Engineer: The target is H/ACA ribonucleoprotein complex subunit 2: MGKPKDSKKEKKVKSSKTEKVVKVEKTEDKDDAEFDYDSLLCRANEIAFPMASKDLTKKVLKITKKAAKSKQVRRGVKEVAKALRKNESGIVIIAGDISPLDVICHVPIMCEEKNIPYCYVPSKEQLGAAGNTKRPTSCVLVKTHADYESAYNKLNTEVGALEVPNVA

The starting minibinder is: NEEARRYKRFLLRNFRYWPKNKYPGDDKEFLEELYRRYKREFERSELETLKGLVRLLERFIEEFKEEVRRYNQ

Structure prediction before any mutation:
């Protein structure tokens, strides 16, 4: 009789999400990039919520790259805030390692006010690279385009399903 | 003042959410009461104080962790 492999995992763990991203046989060939998500996550702010999982981080960075090629990206706090005030729609992605926080703290609040799906990713350098820039990027707004509309719609739903902090 | 309102909302939403995520097995009533205490402090604070709290939020989170530790002793 097999016993559960409990014995070594003595502690209740939750220390990180147990996350075995489903390694379903990936039939998509472009999904090979690997990065040290856990290392980057350690540098991110603990209150960067909702933080994208490793898999979701790959997806949002991939769509950001596609949007940058189609010129459908707003980059940086000023451009993103302006787009939100003008009621542009999209998906907002915020770097979780920006300091000090007061320079960016209004962005998630504005997204909540405008019902725009948003999430954090661990690294401003990864976000910058996805947006086709050599500089770290604090946040982006990704807009849809015919070239990737199907992927965008799925991602919009997935990001919108993330639990957003509730102050009520 | 609209600016102060956004700083307050940012602080409150993170302190409402973060403790539940960080301490899922802890006493929910204690964590709720601690949240209400910080909420009262934020509501009484002036704009410049709120800006300072956001700038030093990591330090503020460490104080919150210390309160939880004292409670669990």
């Amino acid at each position: 009789m097999g016993k559960p492999k409990d014995s070594k995992k003595e502690k209740k763990v939750k220390s990180s999400k147990t996350e075995k991203v489903v390694k379903v046989e990936k039939t998509e060939d472009k999904d090979d990039a690997e990065f040290d998500y856990d290392s980057l996550l350690c540098r991110a702010n603990e209150i960067a919520f909702p933080m994208a999982s490793k898999d979701l981080t790959k997806k949002v960075l991939k769509i950001t790259k596609k949007a940058a090629k189609s010129k459908q990206v707003r980059r940086g706090v000023k451009e993103v805030a302006k787009a939100l005030r003008k009621n542009e729609s999209g998906i907002v992605i915020i770097a979780g390692d920006i300091s000090p926080l007061d320079v960016i703290c209004h962005v998630p609040i504005m997204c909540e006010e405008k019902n725009i799906p948003y999430c954090y990713v661990p690294s401003k350098e990864q976000l910058g690279a996805a947006g086709n820039t050599k500089r770290p990027t604090s946040c982006v707004l990704v807009k849809t385009h015919a070239d990737y509309e199907s992927a965008y719609n799925k991602l919009n739903t997935e990001v919108g399903a993330l639990e957003v902090p509730n102050v009520a | 003042n609209e600016e102060a309102r956004r700083y307050k909302r940012f602080l409150l939403r993170n302190f409402r959410y973060w403790p539940k995520n960080k301490y899922p097995g802890d006493d929910k009533e204690f964590l709720e009461e601690l949240y209400r205490r910080y909420k009262r402090e934020f509501e009484r604070s002036e704009l410049e104080t709120l800006k300072g709290l956001v700038r030093l939020l990591e330090r503020f989170i460490e104080e919150f962790k210390e309160e939880v530790r004292r409670y669990n002793q």

Analyst: All structures and binding outcomes here come from computation, not from experimental measurement.

Engineer: What happens in the first trial, with the binder mutations Arg6Lys/Glu58Lys?

Analyst: The pair is predicted to impair binding. In the starting design, Arg6 in helix 1 rests on target Ile109 and forms a salt bridge with target Glu113, while Glu58 in helix 3 hydrogen-bonds to target Asn45. The variant cannot be placed reliably, so neither mutation can be singled out. The starting sequence remains the working design.

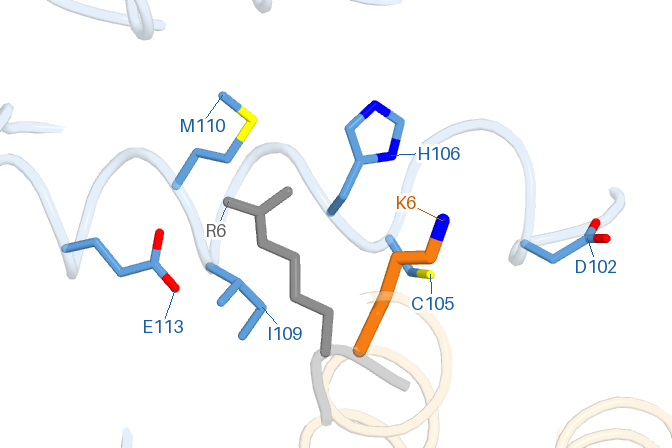
Arg6Lys overlaid on the earlier pose near target Ile109 and Glu113, with the old side chain gray, the new one orange and target residues blue. Each close-up shows one of several predicted models, with close polar atoms joined by dashes; the discussion ignores those that don't recur across predictions.

Engineer: What about Arg13Thr/Trp18Lys, both in helix 1?

Analyst: That variant is less likely to bind, by the model. On the target, Arg13's partners are Glu112 for a salt bridge, Tyr118 for a hydrogen bond and Pro165 for packing. Trp18 lies against target Glu46 and Ile47. Threonine lacks arginine's reach and charge, and lysine lacks tryptophan's broad ring, but without a dependable pose these are only possible causes.

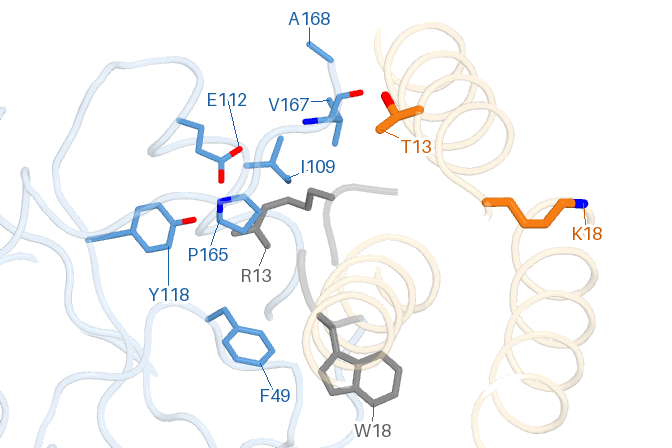
Arg13Thr/Trp18Lys overlaid on the earlier pose, with target Phe49, Glu112, Tyr118 and Pro165.

Engineer: How does Phe10Leu/Leu57Gln fare?

Analyst: It is expected to hurt binding. Phe10 in helix 1 covers target Ile47, Cys105, Pro108 and Ile109, and Leu57 in helix 3 touches target Ile47 and Leu101. Shrinking one side chain and making the other polar may weaken this hydrophobic packing, though the new pose is too uncertain to tell.

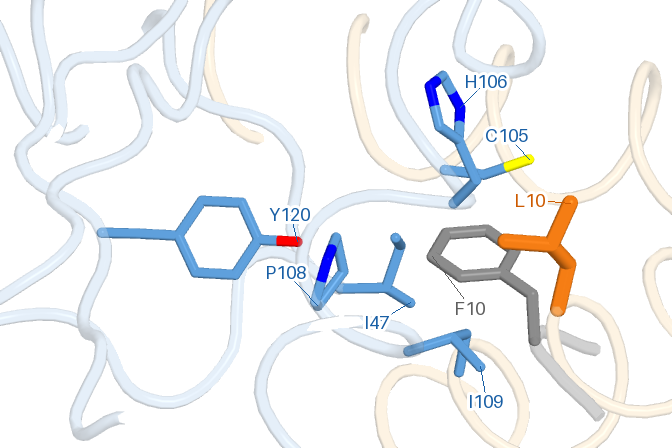
Phe10Leu overlaid on the earlier pose, with target Ile47, Cys105, Pro108 and Ile109.

Engineer: And Tyr17Phe/Lys65Asn?

Analyst: This is predicted to be neutral, so it is not kept. Tyr17 in helix 1 contacts target Phe49 and Pro165, whereas phenylalanine keeps only Pro165. In helix 3, Lys65's salt bridge with target Glu46 gives way to a glancing contact from asparagine. Binder Glu58 also loses its hydrogen bond to target Asn45. These interactions appear dispensable here.

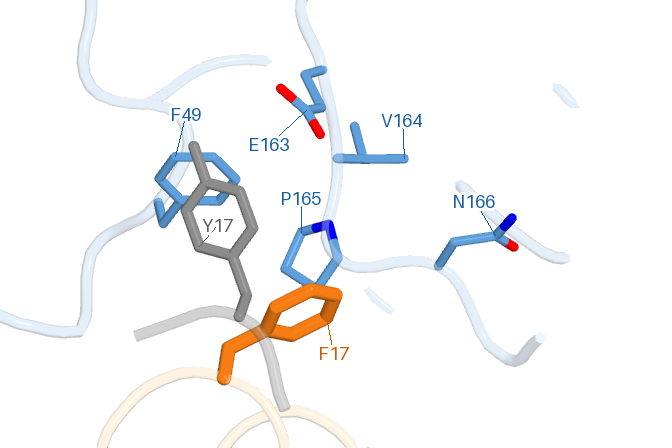
Tyr17Phe, with target Phe49, Glu163 and Pro165.

Engineer: What does Arg55Asn/Lys65Glu do in helix 3?

Analyst: Predicted binding stays about the same, and so the working design is unchanged. Arg55's salt bridge with target Asp102 is replaced by asparagine's hydrogen bonds to that side chain and to the backbone of target Leu101 and Asp102. Glu65 puts a negative charge beside the target's acidic Glu46, and binder Arg9 picks up target Val167. Gains and losses may cancel.

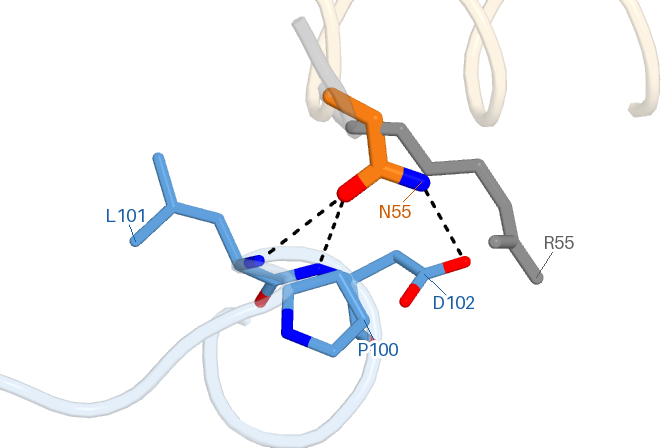
Arg55Asn, with target Pro100, Leu101 and Asp102.

Engineer: What about Arg13Val alone?

Analyst: The mutation is predicted to be deleterious. No trustworthy pose emerges, but a short, nonpolar valine cannot reproduce arginine's salt bridge to target Glu112 or hydrogen bond to target Tyr118. That suggests length and positive charge matter here, which also fits the earlier threonine variant.

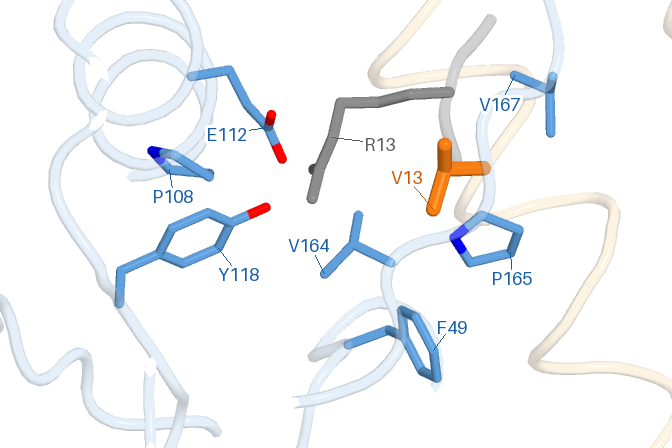
Arg13Val, with target Glu112, Tyr118 and Pro165.

Engineer: And Glu58Leu?

Analyst: The model makes this one less likely to bind. Leucine cannot form glutamate's hydrogen bond to target Asn45, and its own contacts are uncertain. However, that bond also disappears in a neutral trial, so its loss is an incomplete explanation.

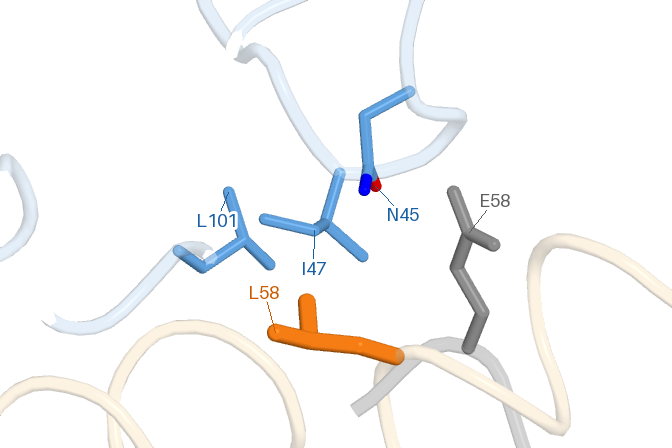
Glu58Leu overlaid on the earlier pose, with target Asn45, Ile47 and Leu101.

Engineer: How does Arg16Leu in helix 1 compare?

Analyst: It is expected to make little difference and is not carried forward. Arginine only grazes target Asn166 and Val167, while leucine settles against Val167. Binder Arg13 loses its hydrogen bond to target Tyr118, and binder Glu58 switches from target Asn45 to the backbone of target Leu101. Position 16 seems peripheral.

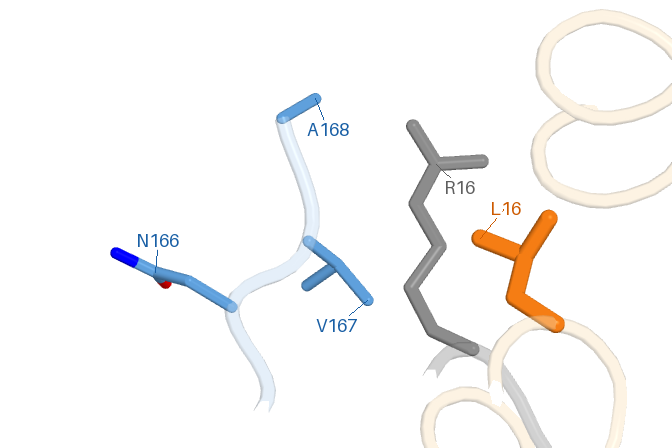
Arg16Leu, with target Asn166, Val167 and Ala168.

Engineer: What happens with Phe10Ser?

Analyst: The prediction is neutral, and phenylalanine stays. Of the ring's hydrophobic partners, serine retains only target Ile109. The pose shifts, and binder Arg5, Tyr7 and Arg9 lose contacts, while Leu50 gains target His106, Lys51 gains target Asp102, and Glu58 bonds to the backbone of target Leu101. Helix 3 may be compensating for helix 1.

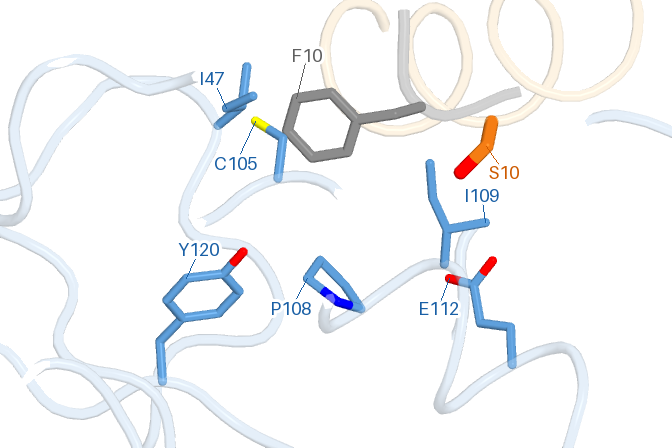
Phe10Ser, with target Ile47, Cys105, Pro108 and Ile109.

Engineer: And Tyr17Arg?

Analyst: This is predicted to improve binding, and it enters the working design. Arginine packs against target Phe49 and Pro165, as tyrosine does. Binder Glu58 leaves target Asn45 for Pro100 and the Leu101 backbone, while Arg13 loses its bond to target Tyr118 and Trp18 its packing on target Glu46. A positive charge may suit nearby target Glu163, but no salt bridge to it appears at this stage, so the contacts leave the gain unclear.

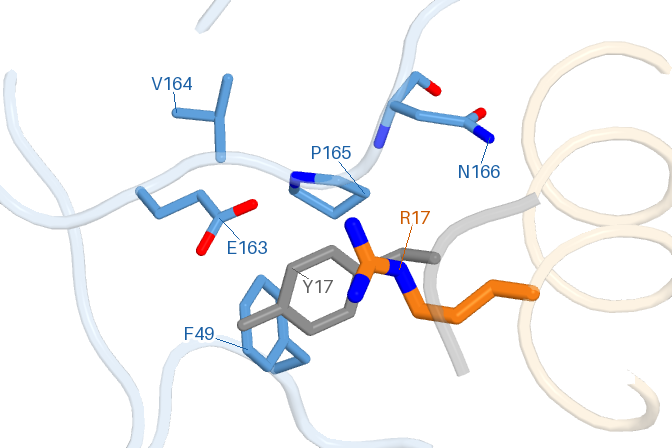
Tyr17Arg, with target Phe49, Glu163 and Pro165.

Engineer: What does Val54Ala in helix 3 do?

Analyst: It is expected to help binding and is kept. Valine touches target Leu101, Asp102 and Cys105, and alanine gives up Cys105. The binder shifts, seating Phe10 against target Pro108, Ile109 and Glu112 and drawing Arg6 off target His106, Ile109 and Met110. The smaller side chain plausibly lets the helices settle into a better fit.

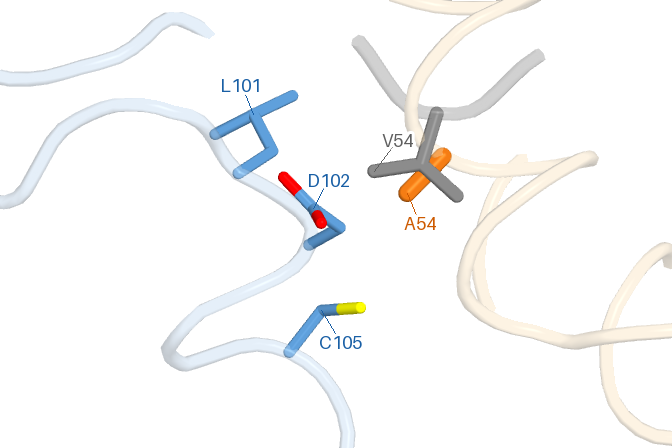
Val54Ala, with target Leu101, Asp102 and Cys105.

Engineer: How about Asn1Gly/Asn14Gln?

Analyst: The pair is predicted to be strongly beneficial, and both mutations join the working design. Position 1, in a loop, has no persistent target contact either way. Asn14 in helix 1 lies against target Ile47 and hydrogen-bonds to its backbone. Glutamine, longer by a methylene, keeps those interactions and also reaches the backbone of target Phe49. That is the likelier source of the gain, although this trial does not separate the mutations.

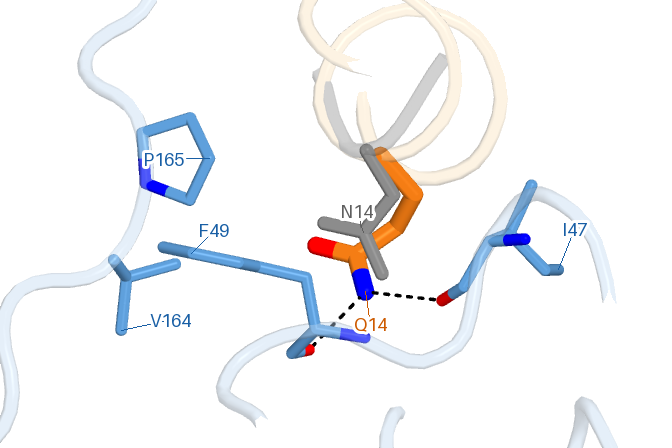
Asn14Gln, with target Ile47 and Phe49.

Engineer: What comes of Gln14Asn/Trp18Tyr?

Analyst: By the model, this variant is far less likely to bind, and it is dropped. Asparagine still touches target Ile47 but loses the backbone hydrogen bonds to target Ile47 and Phe49. Tyrosine preserves tryptophan's packing on target Glu46. Binder Glu58 gains a bond to target Ser99, and binder Glu62 no longer sits close to target Glu46. The lost backbone bonds probably outweigh this, though tyrosine may contribute.

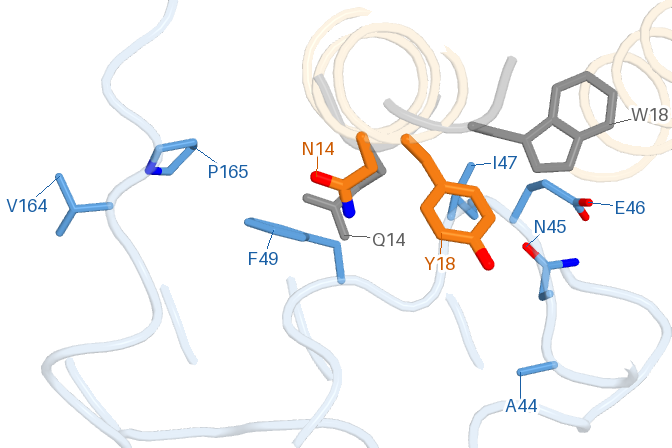
Gln14Asn/Trp18Tyr, with target Glu46, Ile47 and Phe49.

Engineer: And Pro19Ile/Glu46Gly, which changes the binder's own Glu46?

Analyst: Together they are predicted to improve binding, and both are carried forward. Neither position contacts the target consistently, before or after, but binder Asn21 gains packing on target Phe49, and Leu57 on target Ile47. Replacing proline may regularize helix 1, or glycine may ease the loop at position 46. Either effect would be indirect, and neither is isolated.

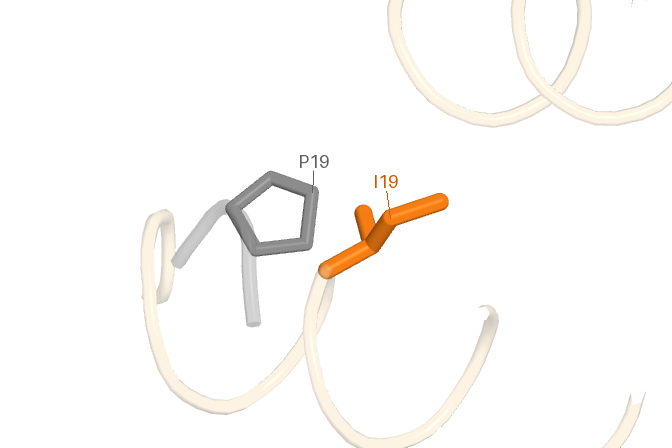
Pro19Ile, with no target residue near enough to be drawn.

Engineer: What about Phe10Leu/Arg55Tyr?

Analyst: That is expected to hurt binding severely and is not kept. Phe10 spans target Pro108, Ile109 and Glu112, whereas leucine reaches only Ile109. Tyrosine loses Arg55's salt bridge to target Asp102 and finds no lasting partner. Binder Leu11 and Trp18 gain contacts, but Leu50 and Glu58 lose packing, and Gln14 loses its bond to target Ile47. Positions 10 and 55 each tolerate a different substitution in earlier trials, so the cost may reflect these particular residues, their combination or the shifted pose.

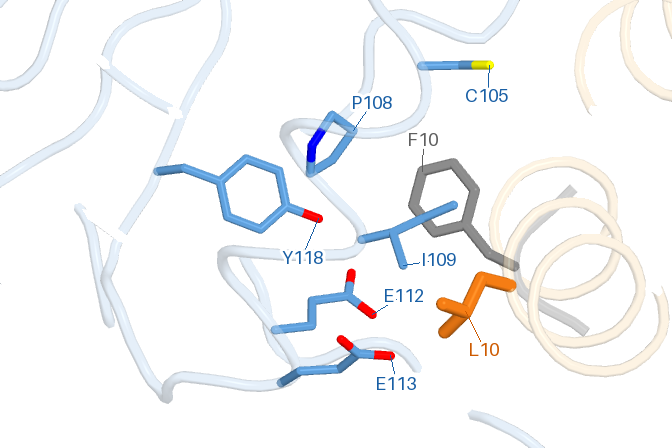
Phe10Leu, with target Pro108, Ile109 and Glu112.

Engineer: How does Gln14Asp fare?

Analyst: It is predicted to be strongly deleterious, so glutamine stays. Aspartate merely brushes target Ile47 and Phe49, without glutamine's backbone hydrogen bonds. Although binder Trp18 gains contacts, Arg17 loses a salt bridge with target Glu163, Asn21 leaves target Phe49, and Ile61 leaves target Glu46. This trial isolates position 14. Aspartate is shorter and its charged side chain cannot donate a hydrogen bond, while asparagine can donate but is equally short, so reach probably matters along with the amide.

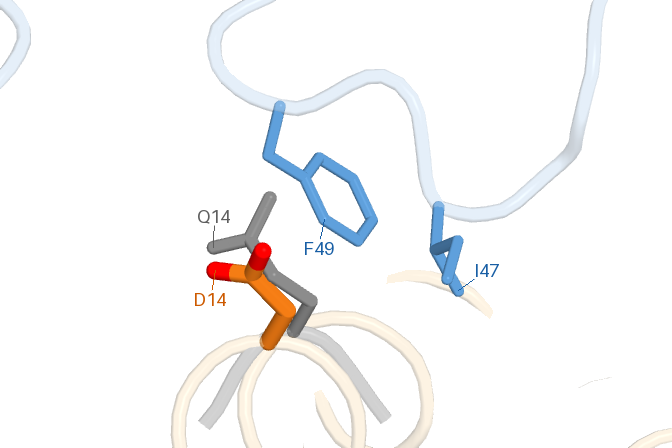
Gln14Asp, with target Ile47 and Phe49.

Engineer: Which design is best overall?

Analyst: The one carrying Asn1Gly/Asn14Gln/Tyr17Arg/Pro19Ile/Glu46Gly/Val54Ala. By the model, it is far more likely to bind than the start, and its interface is confidently predicted. Its sequence is: GEEARRYKRFLLRQFRRWIKNKYPGDDKEFLEELYRRYKREFERSGLETLKGLARLLERFIEEFKEEVRRYNQ

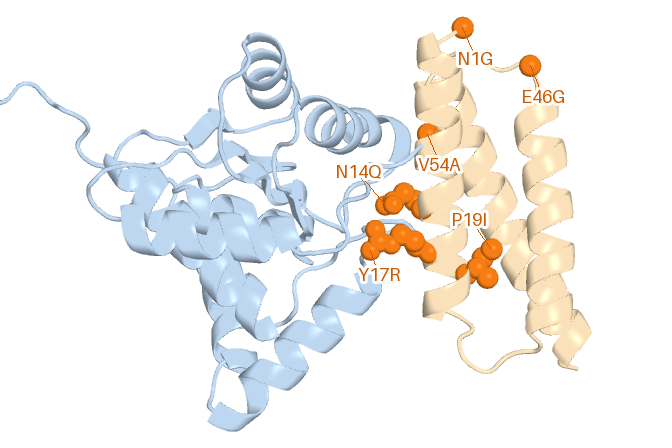
The final complex, with the target pale blue, the binder pale orange and side chains that differ from the start as orange spheres.

Engineer: What does this target want from a binder?

Analyst: In helix 1, the predictions most clearly favor glutamine at 14, reaching the backbone of target Ile47 and Phe49. They also favor arginines at 13 and 17, whose long chains pack on target Pro165 and Phe49 while their charges pair with target Glu112 and Glu163. Phe10 covers target Pro108 and Ile109 in the final pose, though an earlier design tolerates serine there.

In helix 3, they favor a small alanine at 54 beside target Leu101 and Asp102, and glutamate at 58, which bonds to the target's Leu101 backbone. The salt bridges from Arg55 and Lys65 seem replaceable, at least in the starting design. Away from the interface, Ile19 and Gly46 are favored as a pair.

The predictions argue against shortening 13 or 14, placing leucine at 58, and combining leucine at 10 with tyrosine at 55 or glutamine at 57.